Tuning a nanobody against a bacterial DUF3892 domain-containing protein

Our target was a bacterial DUF3892 domain-containing protein, or possibly one domain of it: MTEIEITGIRKDNGNHENPFEAISHYRWVQHGTDNGGISPRLKVVGWLDDGVKAYVERVRPRAYCYVNTSRNGTRFLQTEADATEQNNLLKLPEV

Our starting binder was this nanobody: QVQLVESGGGSVQAGGSLRLSCAASGRTSSIGDMAWFRQAPGKERENVAVIGRDGDGLYYAESVKGRFTISRDNAKNTVYLQMNSLKPEDTAVYYCAARRPGSTRFPTESAFDYWGQGTQVTVSS

Computed backbone of the complex, before any changes:
């Protein structure tokens, strides 16, 4: 089973009502390995659609992500609602 | 239908550099992402780097990050792997791979449809 940690975000230059739509890429590391990359949002969304688990762990315990959809139909990752704000994707370093 | 042919492999001392090339031919409109994988003796084939048609979708194995660079020349239908600061641990057969445009699968070995025959890279200490 593939599990990845989201460790950074890259934002586009667009104006967005939903700040999660501004994220064009996620930086990630595959859990249990040193492998990773910076990948476009829709590729990473597709990975979660195929069963990849993604989490943020700026602080313990880790917060798992789900795919959410904006009212514009844009799909993006978001950490679960009961996660600490410290593990919000928008708090990650920009890359 | 799609043929991938690697070149540029060989023997080099640790600290050296090599540049691998992979030329695609045939129905190249069927090629989206391209990648390099490698397989060392006794180990499973591992993904080294991935590049999208437009330069997106980049992936690097952490063991090669900062030392290897994947690049692509779409006019020549060729992908390259520039390997710097080579280590004995980089010794492996290197395989070029490709998959159809629009794939959103995690880039494991099974996510790639077309494969080259491989080129040997040997790094001596």
């Amino acid at each position: 089973m593939t599990e990845i940690e989201i460790t950074g975000i890259r934002k586009d230059n667009g104006n967005h009502e939903n700040p999660f739509e501004a994220i064009s890429h996620y930086r990630w590391v595959q859990h249990g390995t040193d492998n990773g990359g910076i990948s476009p949002r829709l590729k990473v969304v597709g990975w979660l659609d195929d069963g990849v688990k993604a989490y943020v762990e700026r602080v313990r315990p880790r917060a798992y992500c789900y795919v959410n959809t904006s009212r514009n139909g844009t799909r993006f990752l978001q950490t679960e609602a009961d996660a600490t704000e410290q593990n919000n994707l928008l708090k990650l370093p920009e890359v | 239908q799609v043929q991938l042919v690697e070149s540029g492999g060989g023997s080099v001392q640790a600290g050296g550099s090599l540049r691998l090339s992979c030329a695609a031919s045939g129905r190249t409109s069927s090629i989206g992402d391209m990648a390099w994988f490698r397989q060392a003796p006794g180990k499973e084939r591992e993904n080294v780097a991935v590049i999208g048609r437009d330069g997106d979708g980049l992936y690097y194995a952490e063991s090669v990050k900062g030392r290897f660079t994947i690049s692509r020349d779409n006019a020549k239908n060729t992908v390259y792997l520039q390997m710097n600061s080579l280590k004995p641990e980089d010794t492996a057969v290197y395989y070029c791979a490709a998959r159809r445009p629009g794939s959103t699968r995690f880039p494991t070995e099974s996510a790639f449809d077309y494969w080259g025959q491989g080129t040997q890279v040997t790094v001596s200490s």

Let me begin with the site. The target offered strands carrying Thr2, Ile4, Trp28, Gln30 and Gly36 through Pro40, beside a helical stretch carrying Lys43, Gly46 and Trp47. The binder's CDR3 reached the helix and set Phe106 against both tryptophans, CDR2 lay against the strands, and Asp33 in CDR1 formed a salt bridge with target Lys43.

Every structure and outcome here was computed, and none came from an assay. Numbering runs sequentially along each chain, without an antibody scheme. Each step mutated the best design so far, which I'll call the incumbent.

1. For the p.Ser103Arg variant, predicted binding strength shrank. In CDR3, Ser103 had made a backbone hydrogen bond with target Lys43, whereas the variant had no reliable pose. A long, positive side chain may have been unwelcome near that lysine.

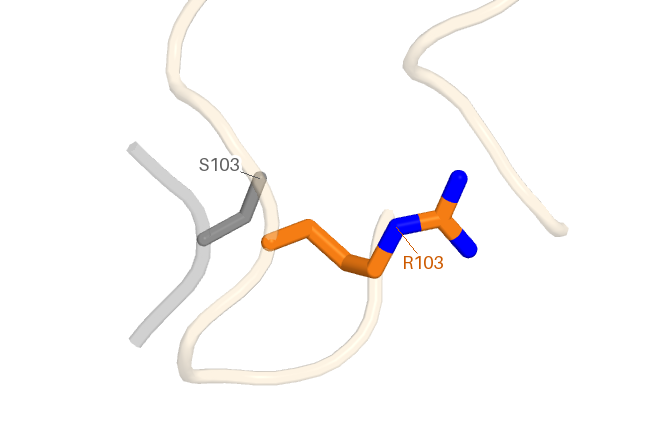
Here p.Ser103Arg is laid onto the earlier pose, old side chain gray and new orange, with no target residue (blue in other close-ups) near enough to draw. In every panel, a dashed line is a polar contact in that particular model; the text follows the consensus of the predictions, so the two can differ.

2. With p.Phe112Met, modelled binding came out weaker than for the incumbent. This CDR3 phenylalanine had no stable target contact, and the variant could not be placed confidently, so contacts don't explain the loss. Perhaps the ring supported the loop's shape.

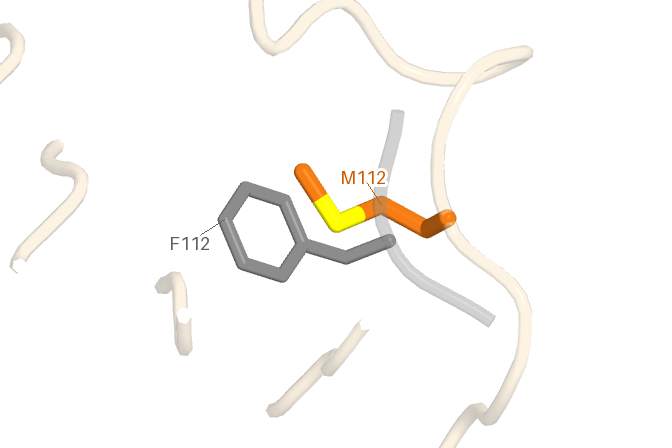
This is p.Phe112Met, with no target residue near enough to draw.

3. Together, p.Asp33Gln, p.Gly57Val and p.Thr104Met seemed to hurt predicted binding. Binder Asp33 had paired with target Lys43, Gly57 had grazed target Ile38 and Pro40, and Thr104 had rested against target Gly46. No clear pose remained. Lost charge or added bulk could have been responsible, but we can't separate them.

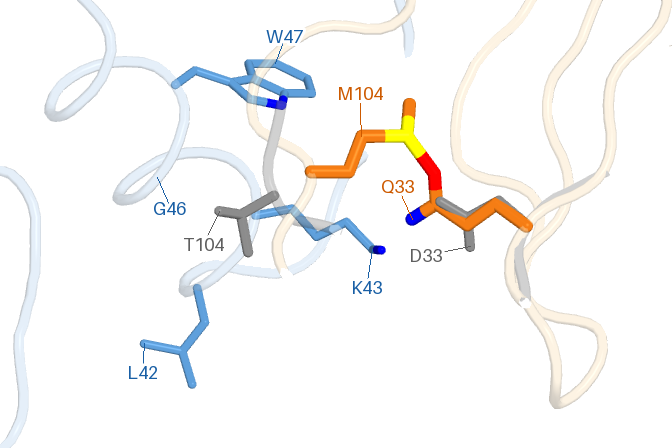
Laid onto the earlier pose, p.Thr104Met and p.Asp33Gln appear with target Leu42, Lys43, Gly46 and Trp47.

4. After p.Tyr59Gln, computed binding improved over the incumbent. The CDR2 tyrosine had leaned on target Trp28 and Gly36. Glutamine kept the Trp28 contact and both touched and hydrogen-bonded to target Asn35, suggesting that an amide suited this polar loop. Binder Leu58 and Glu62 gained backbone hydrogen bonds to target Ile38 and Asp34, respectively, although binder Ser103 lost its bond and binder Glu46 approached the similarly charged Asp34. This variant became the incumbent.

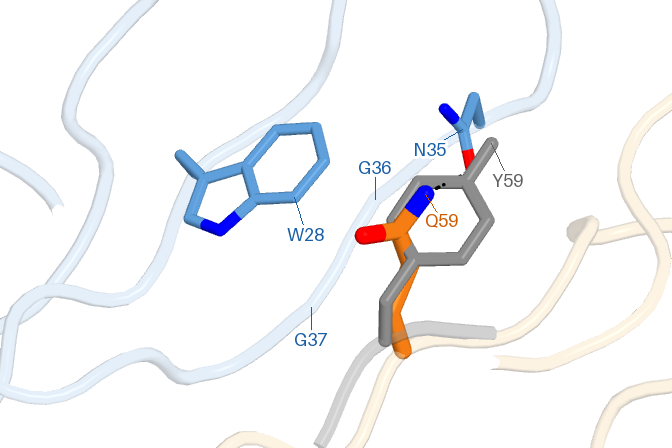
Here is p.Tyr59Gln beside target Trp28, Asn35, Gly36 and Gly37.

5. My read on the prediction for p.Asp56Leu, p.Leu58Arg and p.Arg105Gln: probably a large loss in affinity. In CDR2, Asp56 had hydrogen-bonded to target His25 and nestled against Pro40, while Leu58 paired backbones with target Ile38. In CDR3, Arg105 had only brushed target Trp47 and Asp50. Leucine could not reproduce aspartate's side-chain bonding, but with three mutations and no dependable pose, the cause stayed open.

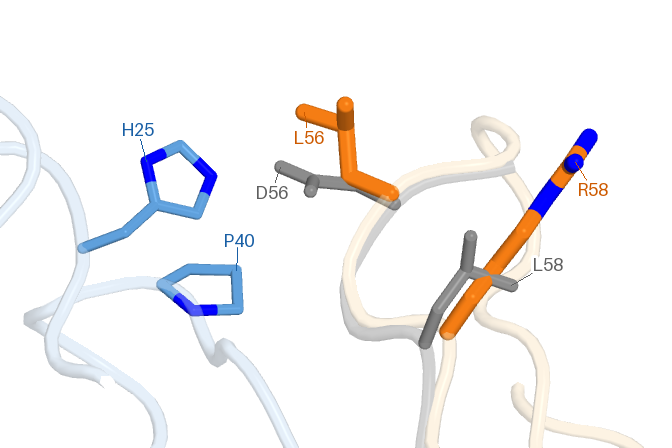
Overlaid on the earlier pose, p.Asp56Leu and p.Leu58Arg appear with target His25 and Pro40.

6. For the variant combining p.Asp56Thr, p.Gly57Ala and p.Phe106Leu, expected binding strength shrank sharply. Binder Phe106 had contacted a largely nonpolar patch formed by target Thr2, Ile4, Trp28, Gln30, Trp47 and Val52. Leucine may have covered it poorly, although the two CDR2 mutations, near target Pro40, could also have contributed. No convincing pose emerged.

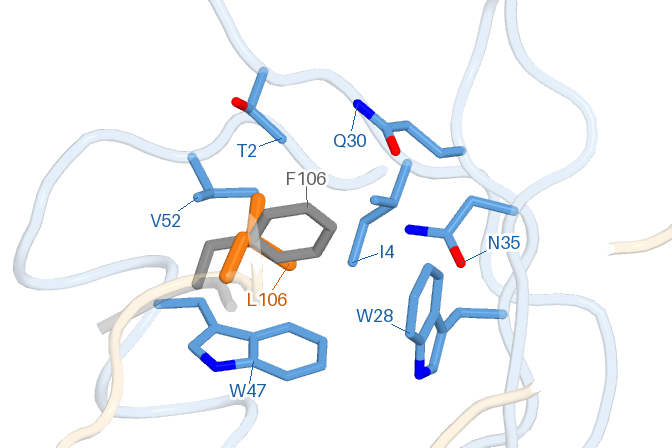
On the earlier pose, p.Phe106Leu is shown with target residues including Trp28, Gln30, Trp47 and Val52.

7. With p.Asp56Glu, predicted binding came out far weaker than for the incumbent. Notice that the charge was unchanged and the side chain grew by only one methylene, yet the pose became uncertain. I infer that the fit against target His25 and Pro40 depended on aspartate's shorter reach.

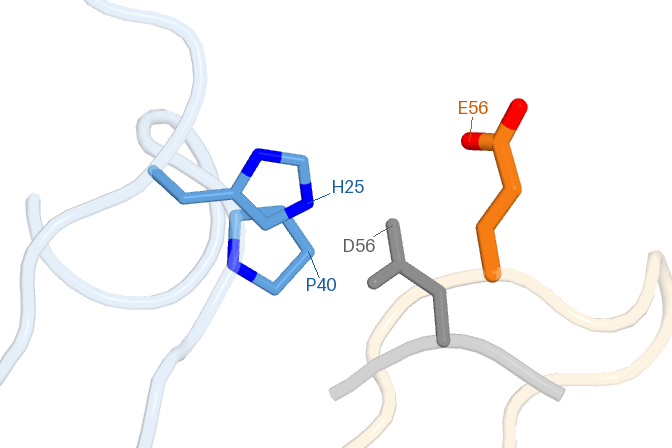
This view shows p.Asp56Glu with target His25 and Pro40.

8. The mutation p.Phe106Trp seemed to hurt modelled binding badly. It kept an aromatic side chain in CDR3 but yielded no trustworthy placement. Aromatic character was apparently not enough, and the larger indole may not have fitted the patch around target Trp28 and Trp47.

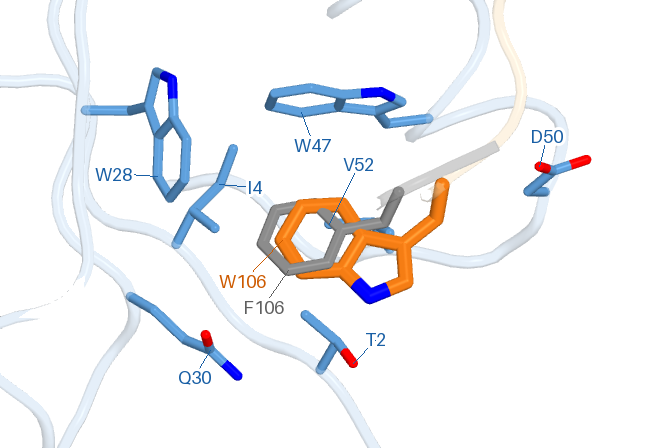
Here p.Phe106Trp appears among target Thr2, Ile4, Trp28, Gln30, Trp47, Asp50 and Val52.

9. After p.Gln59Met, p.Arg105Lys and p.Phe106Thr, computed binding deteriorated greatly versus the incumbent. The binder gave up both the amide that bonded to target Asn35 and the ring that met the target's tryptophans, while position 105 stayed positive. Either loss might have mattered, but there was no reliable pose to inspect.

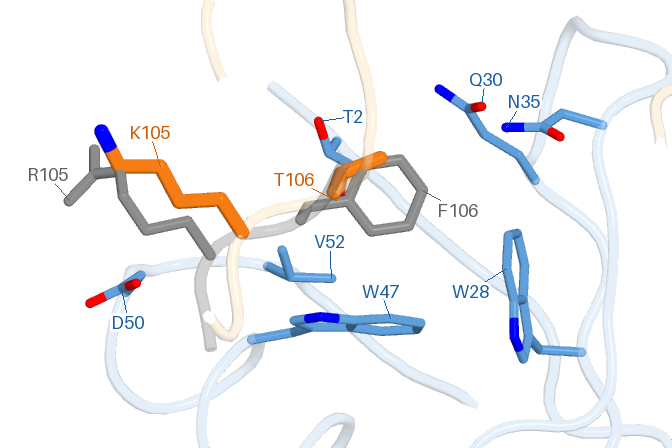
Laid onto the earlier pose, p.Phe106Thr and p.Arg105Lys appear with target residues including Trp28, Trp47 and Asp50.

10. I read the prediction for p.Leu58Arg, p.Thr104Ser and p.Phe106Leu as a probable steep drop in affinity. Binder Thr104 had sat against target Gly46 and shared a backbone hydrogen bond with Trp47, while binder Leu58 bonded to target Ile38. Trimming two CDR3 side chains may have loosened the packing, though the variant found no settled pose and no mutation was isolated.

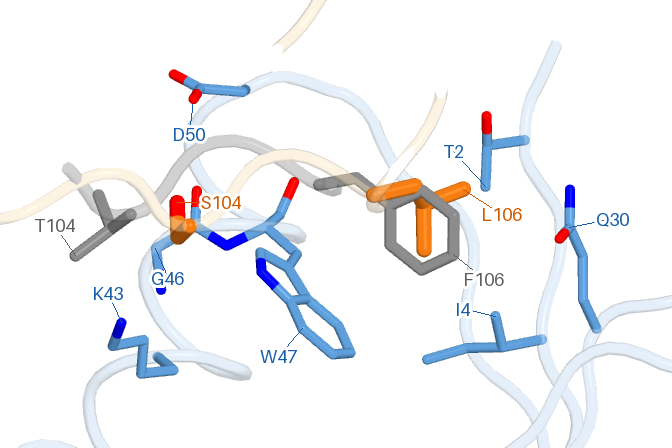
On the earlier pose, p.Phe106Leu and p.Thr104Ser are drawn with target residues including Gln30, Gly46 and Trp47.

11. For the variant carrying p.Gly57Leu, p.Arg99Leu and p.Arg105Lys, predicted binding strength grew. Arg99 in CDR3 had stood near the target's positive Lys43, whereas Leu99 made no lasting contact, so relief of repulsion is a plausible but unisolated explanation. Binder Leu57 only grazed target Ile38, and Lys105 brushed target Trp47 and Asp50 as arginine had. Binder Leu58 traded its Ile38 bond for a backbone hydrogen bond to target Ser39 and contact with Pro40, and binder Tyr60 settled against target Gly36. All three mutations were carried forward.

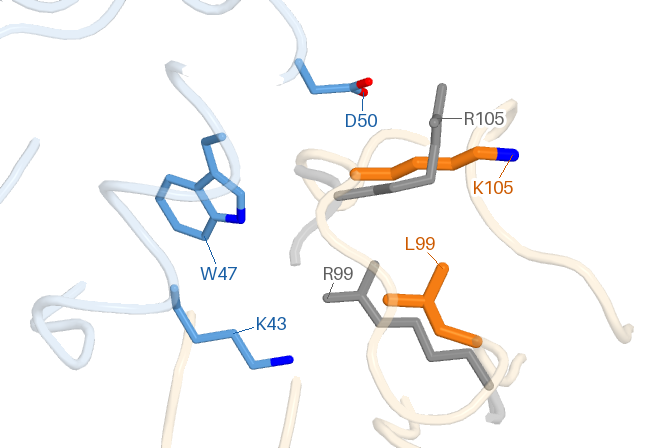
Here are p.Arg105Lys and p.Arg99Leu with target Lys43, Trp47 and Asp50.

12. With p.Phe106Pro, modelled binding came out much weaker than for the new incumbent. Proline removed the aromatic ring from the target's Trp28 and Trp47 patch and would also constrain the CDR3 backbone. Either effect could explain why no credible pose appeared.

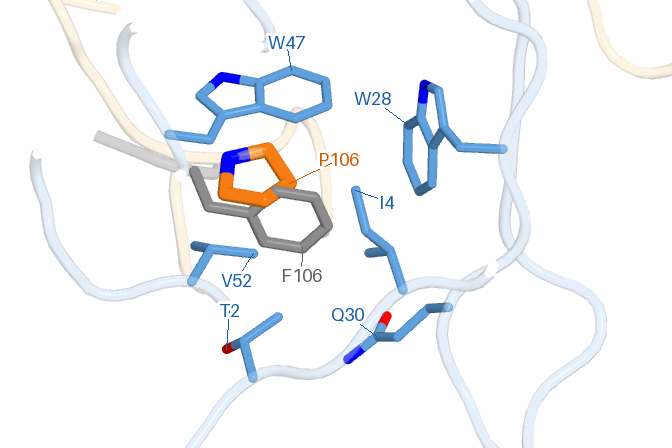
This is p.Phe106Pro amid target Thr2, Ile4, Trp28, Gln30, Trp47 and Val52.

13. In the predictions, p.Ser103Tyr seemed to hurt binding. By now the serine only skimmed target Lys43, and tyrosine found no steady partner. Binder Gln59 gained packing against target Asn35, but binder Thr104 lost its packing against target Gly46. Since arginine had also lost here, bulk at this position may have disturbed the loop.

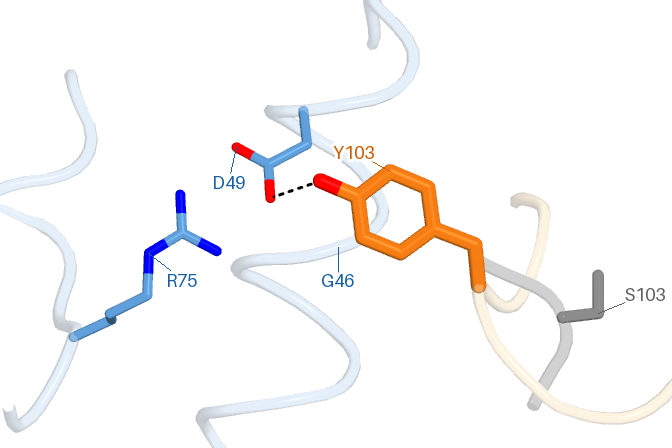
Here p.Ser103Tyr is drawn with target Gly46, Asp49 and Arg75.

14. After p.Leu58Arg, computed binding improved over the incumbent. Leucine had engaged target Ser39 and Pro40, while arginine merely grazed Gly36. The pose shifted, however, and binder Asp56 now paired backbones with target Ile38 and both hydrogen-bonded to and pressed against Ser39. Binder Glu46 moved clear of target Asp34, although Gln59 lost its contact with target Trp28 and Tyr60 its backbone bond to target Gly36. The gain probably came from this rearrangement, and the mutation was kept. Recall that it had appeared in steps 5 and 10, on an earlier incumbent and alongside mutations at Asp56 or Phe106 that may have masked any benefit.

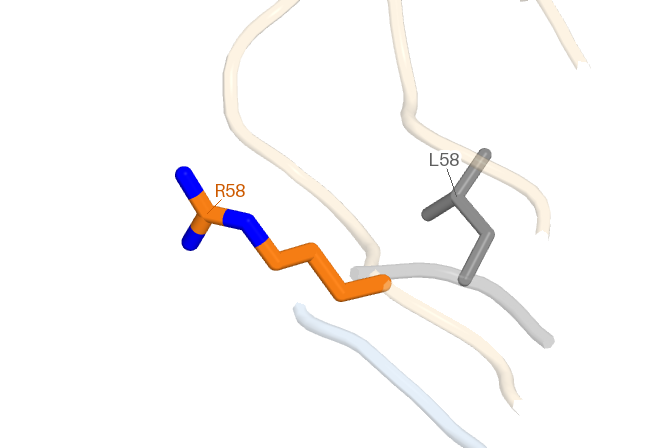
For p.Leu58Arg, the old binder is laid onto the new pose, with no target residue near enough to draw.

15. My read on p.Leu57Val, p.Thr104Val and p.Phe106Glu: probably a large loss in predicted affinity. In the shifted pose, binder Leu57 had packed against target Trp28 and Trp47, as did Phe106, while Thr104 met the helix. The variant could not be placed reliably. Putting a carboxylate on that nonpolar patch was plausibly costly, though either valine could share the blame.

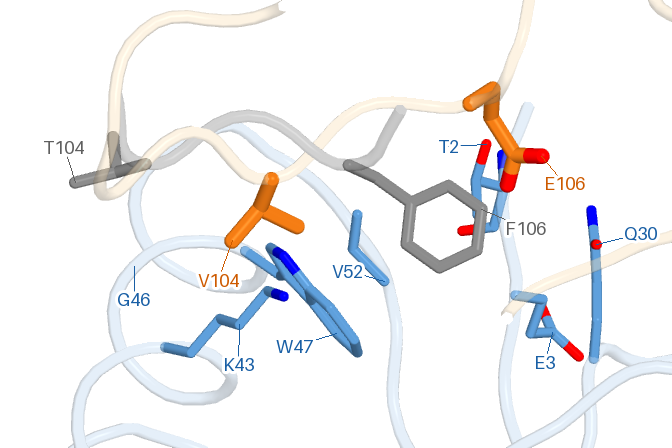
Overlaid on the earlier pose, p.Thr104Val and p.Phe106Glu appear with target residues including Gln30, Gly46, Trp47 and Val52.

16. For the variant with p.Asp54Glu, p.Gln59Tyr and p.Phe106Pro, expected binding strength fell steeply. Asp54 in CDR2 had formed a salt bridge with target Lys43, and binder Gln59 had rested against target Asn35. No clear pose survived. Proline at 106 had already lost heavily alone, so it may have sufficed here.

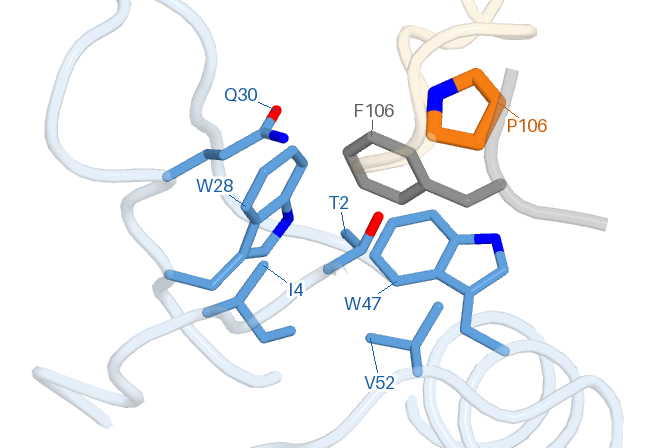
This view shows p.Phe106Pro with target Thr2, Ile4, Trp28, Gln30, Trp47 and Val52.

The best design overall came from step 14: QVQLVESGGGSVQAGGSLRLSCAASGRTSSIGDMAWFRQAPGKERENVAVIGRDGDLRQYAESVKGRFTISRDNAKNTVYLQMNSLKPEDTAVYYCAALRPGSTKFPTESAFDYWGQGTQVTVSS

It carried p.Gly57Leu, p.Leu58Arg, p.Tyr59Gln, p.Arg99Leu and p.Arg105Lys. Its predicted binding was far better than the starting design's, with moderate confidence in the modelled interface.

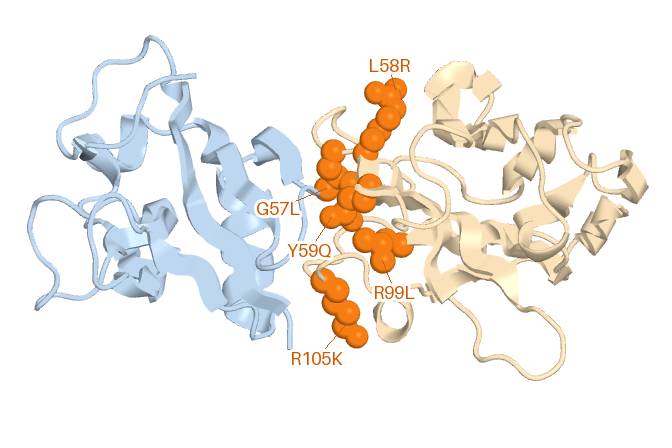
The whole final complex is shown with the target pale blue, the binder pale orange and side chains that differ from the start as orange spheres.

So what did this target want? For its Trp28 and Trp47 patch, the predictions favored phenylalanine at binder position 106, joined by leucine at 57. Around target Lys43 they favored acidic partners: binder Asp33, Asp54 and Asp56 all formed salt bridges, with a neutral residue at 99. Asp56 also held the target strand at Ile38 and Ser39, in a pose that arrived with arginine at 58. Binder Gln59 and the Tyr60 backbone met target Asn35, Thr104 met the helix, and framework Lys65 paired with target Asp34, although binder Glu62 remained near that like charge.

The predictions argued against replacing binder Phe106, even with tryptophan, against lengthening Asp56 and against enlarging Ser103. They also favored keeping Phe112, even though it made no steady contact with the target.